Mutating a minibinder against a Paraglaciecola Fe2OG dioxygenase domain-containing protein

Target sequence: MQTHDAGCLDEQVIAHICEQLTITGYCVVQDFLPQLVINALYLEACSDQRLNFKQAAIGREQLQQVNTNVRSDSIAWITGQSESQGLFLKLMENLRIEINRRLFLGLFDYESHYAHYGPGDFYKRHVDAFKGSSNRLLSSVVYLNADWTEADQGELLMFHDEEVSPFLIVEPIFNQCVIFLSEQFPHEVRAAKRDRYSIAGWFRTNNSIGGQIDPPR

Starting binder, 91 residues: MRRFERDAEQDGQRAHVRVIVSRRREGDGYRYRVRYIVRSNRIISSDSVVRFMVYRALRRLGLEVLPLFEAPPGRIVEGTFEVFRRDRDRR

Predicted structure:
Amino acid sequence: MQTHDAGCLDEQVIAHICEQLTITGYCVVQDFLPQLVINALYLEACSDQRLNFKQAAIGREQLQQVNTNVRSDSIAWITGQSESQGLFLKLMENLRIEINRRLFLGLFDYESHYAHYGPGDFYKRHVDAFKGSSNRLLSSVVYLNADWTEADQGELLMFHDEEVSPFLIVEPIFNQCVIFLSEQFPHEVRAAKRDRYSIAGWFRTNNSIGGQIDPPR
Amino acid sequence: MRRFERDAEQDGQRAHVRVIVSRRREGDGYRYRVRYIVRSNRIISSDSVVRFMVYRALRRLGLEVLPLFEAPPGRIVEGTFEVFRRDRDRR
């Protein structure tokens, strides 16, 4: 493998993710993306002028509704419209292929969006995959916040099942990534005291084989 | 007792996965017994591959538990394990 290819993640990053997913079902990775890519994504997210952030909804696509008592972030889908988005999507495609090769997970594609939480915005405790009907297998969150401190709050809290206390608290630090099995870990986003940017994404399976109805895109 | 089977393929390795799940009431929840059989055209030497194949099958039965077992290498890998799930809010 080429060690310096803008379309490929570092081998050590990929290996670490695969190892941790096997052991615990989740992984927290520092310095996830190449610096040129993460910096370009940061600038795009923070410029706002080219992105059309919209209030995020909850529920499945055909049953979606906006409910700010549950989540209050705004999102902008990543479709590859910019050079930075294209580079990001290529790296995530590389990760999809490598996870499939090493873990035999059968990941079909990847969908993602920017997320913006203004001061006081939050997301109540939820699970990313609806039981029995979801094609989301792995969730990923890449953080875009420079100079984040403990006083800024805005942590991701991850839980086992119905437990009251989180087993993991993650600060949304620049170029950190959290990857986890989508149906395993309830989680929430604590309100932050400043603007908080991230890229949320999902590796999905193809459930149409065997007669399952795929969700609309 | 529920049973689920699926085929999987990656890089010329083909596998057939069968899981059989039964449960019994235990305290405030259920104890599930899972029997799995994975048959492959090539030797499977990675525990993580077997575990994730079984995990994919279990999620189709609504039992989304990451299995933590050791599996010896082979073209046929089988075993059993148990997991306890508390009823959410017995009320």

The site on the target, an Fe2OG dioxygenase domain-containing protein from Paraglaciecola, has a largely nonpolar centre: Leu21, Thr22 and Leu103 in helices, Phe104 and Leu105 in a loop, and Leu137 and Leu181 in strands. Polar residues, including Asn100, Arg101, Glu183 and Gln184, border it. The starting binder meets this surface with its first helix, its first two strands and a loop.

All structures and binding effects described here are computed predictions, not laboratory measurements. Each candidate is made from, and compared with, the best design so far, called the incumbent.

Is S48A predicted to leave the target bound more firmly than the starting design does?

Result: No, less firmly. Ser48, in the binder's helix, rests against target Thr22. Alanine removes its hydroxyl group, and the candidate has no reliably modelled position on the target, so there are no new contacts to explain the loss. The starting design remains the incumbent.

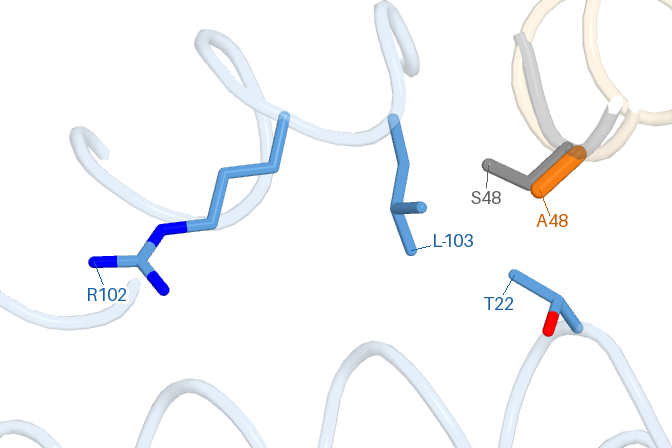
S48A beside target Thr22, Arg102 and Leu103, with the old side chain in gray, the new one in orange and target residues in blue. Dashes in these pictures mark polar contacts in a single prediction; the description keeps to bonds found in a majority of the models.

How would you describe the expected impact of Q10I/V65H on binding?

Result: Strongly negative, most likely. Gln10, in the binder's first strand, lies against target Asn100, Arg101 and Phe104, while binder loop residue Val65 only grazes target Gln184. The candidate cannot be placed with confidence. Trading the well-engaged glutamine for a branched hydrocarbon seems the likelier cause, but the mutations are not tested separately. Both are dropped.

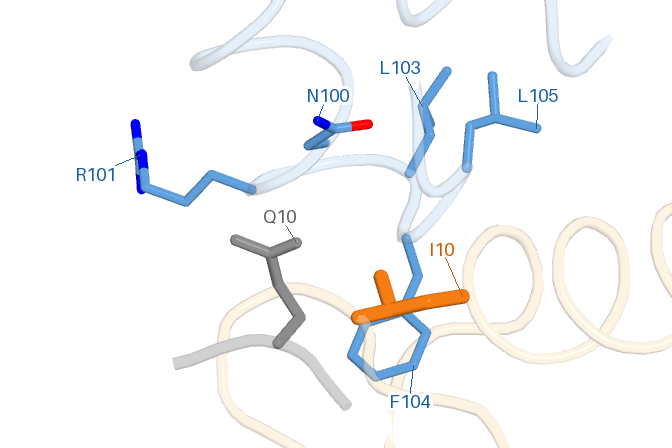
Q10I, laid onto the incumbent's pose, with target Asn100, Arg101 and Phe104.

Is the Q13I candidate predicted to be worse at binding than the incumbent?

Result: Yes, far worse. Gln13, in the binder's second strand, touches target Phe104, and with isoleucine there no dependable complex emerges. A nonpolar residue might seem a natural partner for an aromatic ring, but isoleucine branches close to the backbone and may not fit where flexible glutamine does. Gln13 stays.

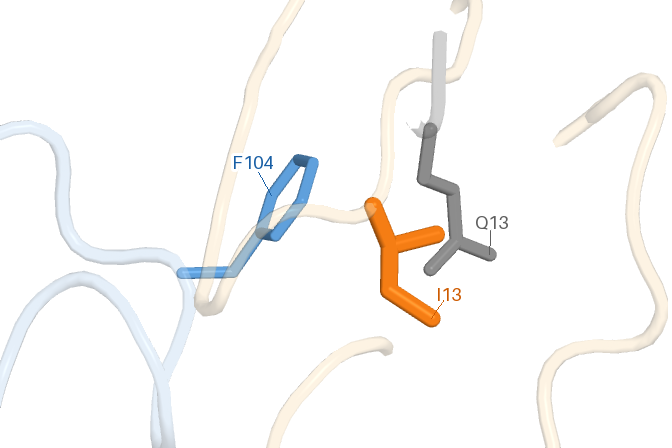
Q13I, laid onto the incumbent's pose, with target Phe104.

Does S48D/E64I favour or disfavour modelled binding to the target?

Result: It does neither. Binder Asp48 meets target Thr22 as serine did. In the binder's loop, Ile64 touches target Lys131, Glu183 and Gln184 but lacks the backbone hydrogen bond that Glu64 made to Gln184. Elsewhere, binder Arg2 and Arg3 reach target Pro216 and Asp214, while binder Tyr55 loses its hydrogen bond to target Glu183. Gains and losses may cancel, and the incumbent stands.

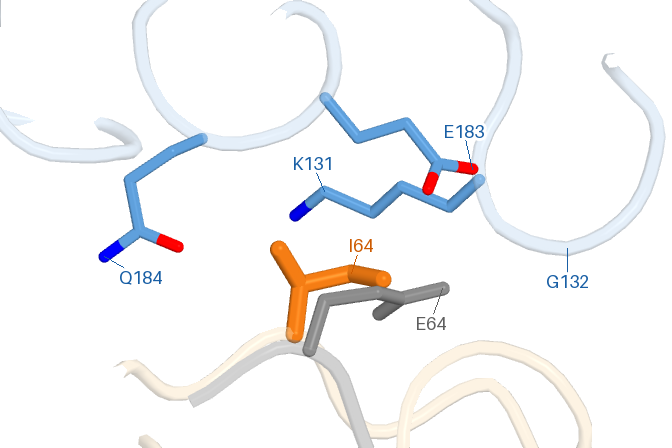
E64I with target Lys131, Gly132, Glu183 and Gln184.

Does F52L/R59Y reduce the binder's predicted affinity for the target?

Result: Yes, it reduces it sharply. Both positions are in the binder's helix. Phe52 covers target Leu21, Thr22, Leu103 and Leu105. Arg59 forms a salt bridge with target Glu183 and hydrogen bonds to the backbone of target Ser134 and Arg136. Leucine offers less surface than phenylalanine and tyrosine has no positive charge, so either mutation could explain why the candidate finds no convincing placement. Neither is kept.

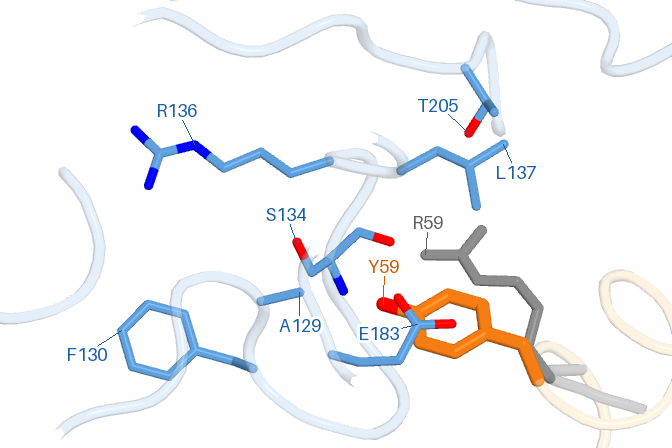
R59Y, laid onto the incumbent's pose, with target Ser134, Arg136, Leu137 and Glu183.

A colleague expects the V49D candidate to bind more poorly than the incumbent. Does the prediction agree?

Result: Yes, and by a wide margin. Val49, in the binder's helix, sits against target Phe104, and the aspartate version has no trustworthy bound arrangement. A carboxylate pressed against that ring would have to shed water with no partner for its charge, which plausibly accounts for the loss. Val49 stays.

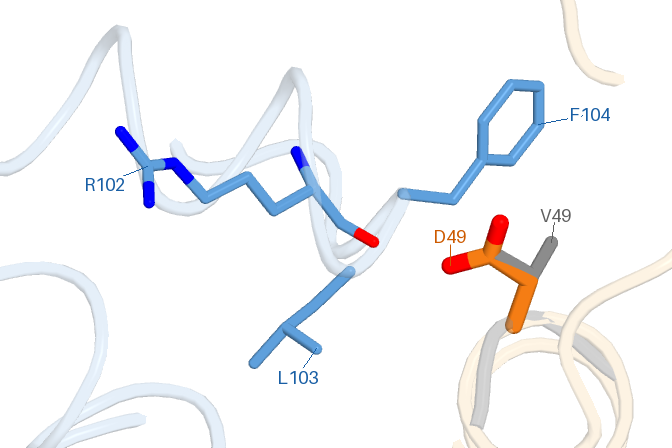
V49D, laid onto the incumbent's pose, with target Arg102, Leu103 and Phe104.

Would D11Q/L68I be expected to hold the target more firmly than the incumbent does?

Result: No, less firmly. These binder loop residues are at the fringe of the interface, Asp11 brushing target Arg101 and Leu68 brushing target Ile23. The candidate's placement is uncertain. It may lose a weak attraction between aspartate and arginine, but such marginal contacts do not settle the cause. It is set aside.

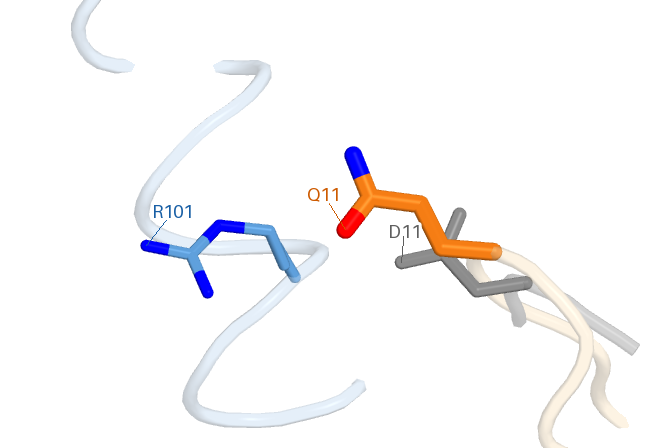
D11Q with target Arg101.

What impact is A15L predicted to have on binding?

Result: Positive, most likely. Ala15, in the binder's second strand, has no consistent contact with the target, whereas Leu15 reaches target Phe104. The longer nonpolar side chain probably fills space beside the ring. Although a few contacts elsewhere lapse, binder Gln10 and Arg56 gain hydrogen bonds to the backbone of target Asn100 and Phe104, respectively. The A15L candidate becomes the incumbent.

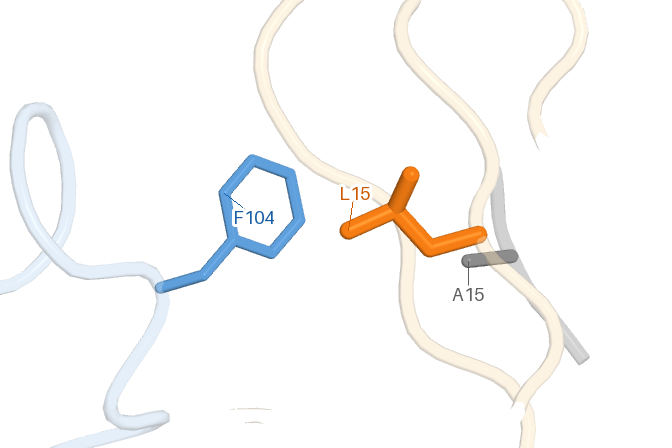
A15L with target Phe104.

Is the A8L/F52V candidate computed to bind worse than the incumbent?

Result: Yes, much worse. In the incumbent, Ala8 of the first strand touches target Phe104, and Phe52 spans target Leu21, Thr22, Leu103, Leu105 and Leu181. No reliable complex is found for the candidate. Leucine at position 8 may crowd the target's ring, valine at 52 may be too short to cover the leucine patch, or both. The pair is discarded.

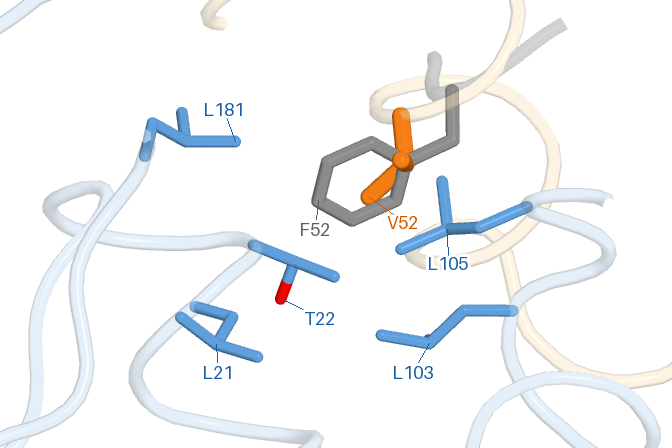
F52V with target Leu21, Thr22, Leu103, Leu105 and Leu181.

Is R56L expected to favour or disfavour binding?

Result: It favours predicted binding. Arg56, in the binder's helix, touches target Leu105 and hydrogen bonds to the backbone of target Phe104. Leu56 gives up that bond and nestles against target Leu105 and Leu137. A hydrocarbon side chain apparently suits these nonpolar neighbours better than a charged one, even at the price of a hydrogen bond. R56L joins A15L in the incumbent.

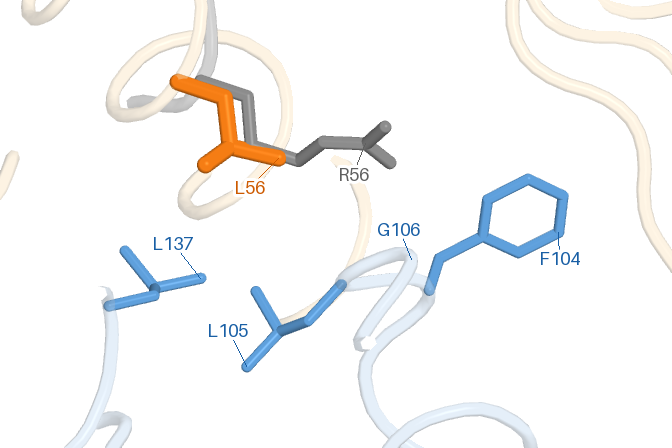
R56L with target Phe104, Leu105 and Leu137.

Does Q10M/R91L lower the computed affinity for the target?

Result: Yes, it lowers it greatly. Binder Met10 lies against target Asn100, Arg101 and Phe104, but cannot reproduce the hydrogen bond from Gln10 to the Asn100 backbone. Binder Ala8 also loses touch with target Phe104, and binder Ser48 loses a hydrogen bond to target Thr22. The binder's last residue, 91, has no lasting target contact in either form, so suspicion falls on Q10M, without proof. The incumbent is unchanged.

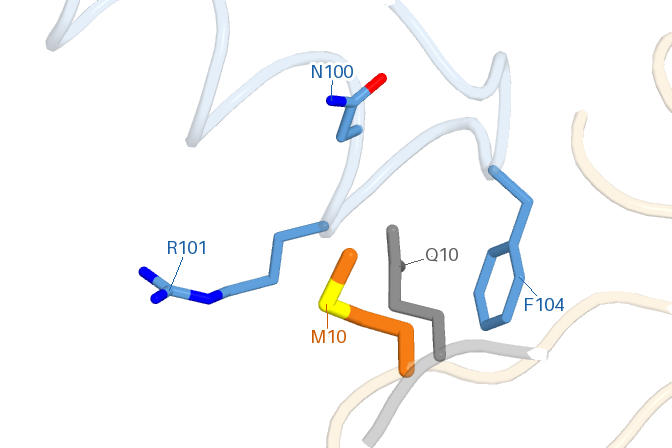
Q10M with target Asn100, Arg101 and Phe104.

Is it true, as a colleague thinks, that the S45D/S48A candidate is predicted to bind more poorly than the incumbent?

Result: No, it is predicted to bind more strongly. Binder loop position 45 makes no persistent target contact as serine or aspartate. Binder Ala48 still rests on target Thr22, without serine's hydrogen bond. These contacts do not explain the gain. S48A alone was unfavourable in the starting design, so the difference may come from Asp45 or from the leucines acquired since. Both mutations are carried forward.

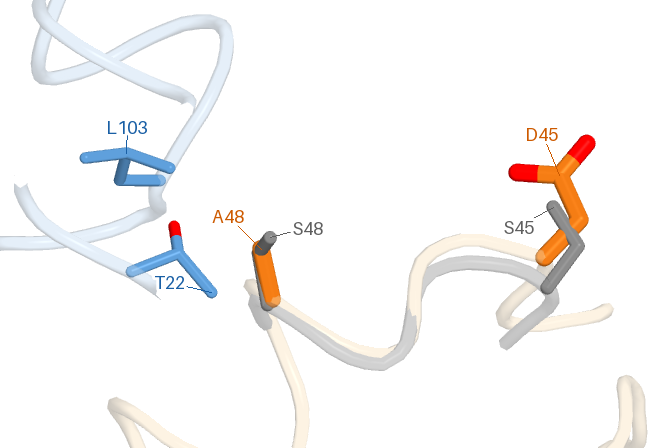
S45D/S48A with target Thr22 and Leu103.

Does Q10K give a firmer modelled hold on the target than the incumbent has?

Result: No, a far weaker one is predicted. Binder Gln10 hydrogen bonds to the backbone of target Asn100 and leans on target Phe104; with lysine, the binder cannot be confidently positioned. This single mutation shows that position 10 matters in its own right. The missing amide is a likely reason, and a positive charge near target Arg101 may add to the cost. Gln10 stays.

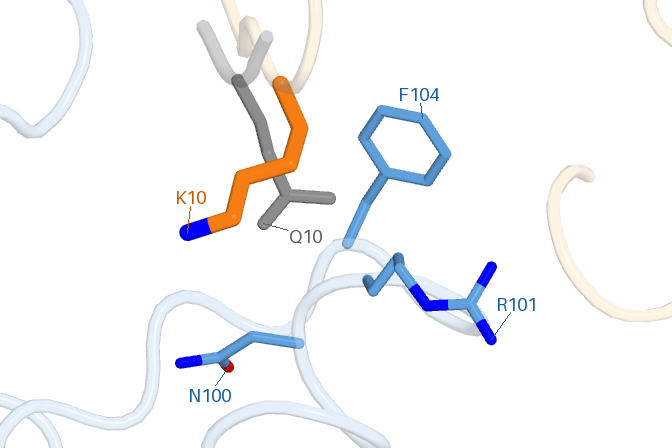
Q10K with target Asn100, Arg101 and Phe104.

How would you describe the predicted effect of F52M/E64L on binding?

Result: Positive, most likely. Binder Met52 keeps contact with target Thr22, Leu103 and Leu105, though not Leu21 or Leu181. Binder Leu64 retains the backbone hydrogen bond to target Gln184 and still touches target Glu183, now without a like charge. Binder Arg51 gains a hydrogen bond to target Thr22, and binder Leu66 shifts from target Leu181 to Thr22 and Ile23.

Relief of charge repulsion may help, although S48D/E64I removed the same charge with no net gain. Long, flexible methionine may also fit the leucine patch in a way that shorter, branched residues cannot. Neither mutation can be credited alone, and both enter the incumbent.

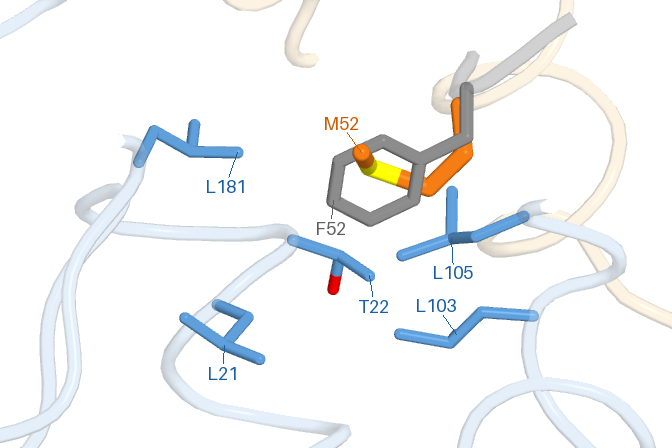
F52M with target Leu21, Thr22, Leu103, Leu105 and Leu181.

Is the E9F candidate expected to be worse at binding than the incumbent?

Result: No, the predictions are comparable. Position 9, in the binder's first strand, only skims target Phe104 as either glutamate or phenylalanine. Side chains alternate sides along a strand, so with binder residues 8 and 10 facing the ring, residue 9 probably points away. E9F is not adopted.

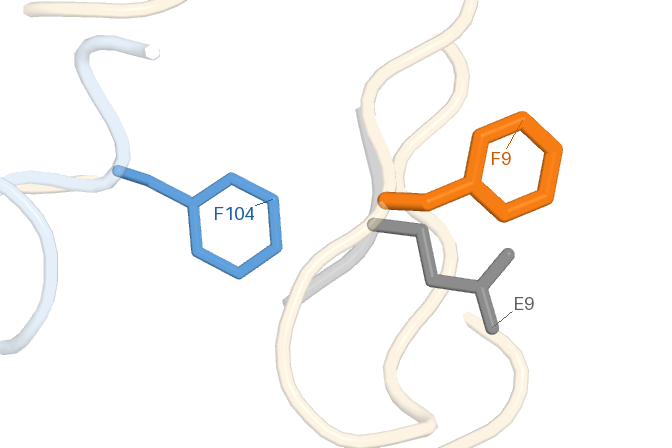
E9F with target Phe104.

Does Q10S/R51L favour or disfavour computed binding?

Result: It disfavours it. In the incumbent, Gln10 hydrogen bonds to the backbone of target Asn100 and Arg101. The shorter Ser10 keeps the bond to Arg101 and the contact with target Phe104, but loses Asn100. In the binder's helix, Leu51 scarcely reaches target Thr22, to which Arg51 was hydrogen bonded. Binder Leu66 and Leu68 also leave target Ile23. Either mutation could be responsible, and neither is kept.

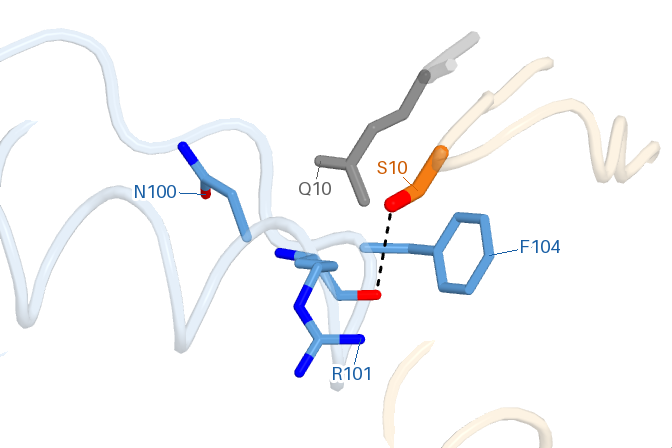
Q10S with target Asn100, Arg101 and Phe104.

The best design overall carries A15L/S45D/S48A/F52M/R56L/E64L. It is predicted to bind far better than the starting design, and its interface is modelled with confidence.

Final binder: MRRFERDAEQDGQRLHVRVIVSRRREGDGYRYRVRYIVRSNRIIDSDAVVRMMVYLALRRLGLLVLPLFEAPPGRIVEGTFEVFRRDRDRR

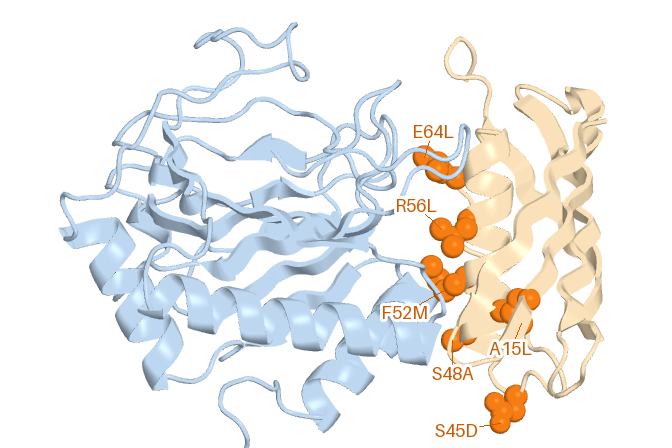
The final complex, with the target in pale blue, the binder in pale orange and side chains that differ from the start as orange spheres.

The predictions favour a binder that surrounds target Phe104 with uncharged side chains of suitable size: Ala8, Gln10, Gln13 and Leu15 from the strands, and Val49 and Met53 from the helix. They also favour nonpolar cover for the target's leucines, with binder Leu56 against Leu105 and Leu137, and methionine or phenylalanine at binder position 52 against Leu103 and Leu105.

Around this core, the favoured design keeps specific polar contacts. Binder Gln10 bonds to the backbone of target Asn100 and Arg101, binder Arg51 bonds to target Thr22, and binder Arg59 pairs with target Glu183, beside which binder position 64 is now uncharged. Binder Asp45 and Ala48 are supported only as a pair in the improved background.

The predictions argue against aspartate at binder position 49, isoleucine at 13 and replacement of Gln10, since every candidate that changes it loses ground. Shorter branched residues at 52 and removal of Arg59 also look risky, though each appears only alongside another mutation. Added hydrophobicity is favoured where it reaches the target's nonpolar surface and leaves the binder's key glutamines in place.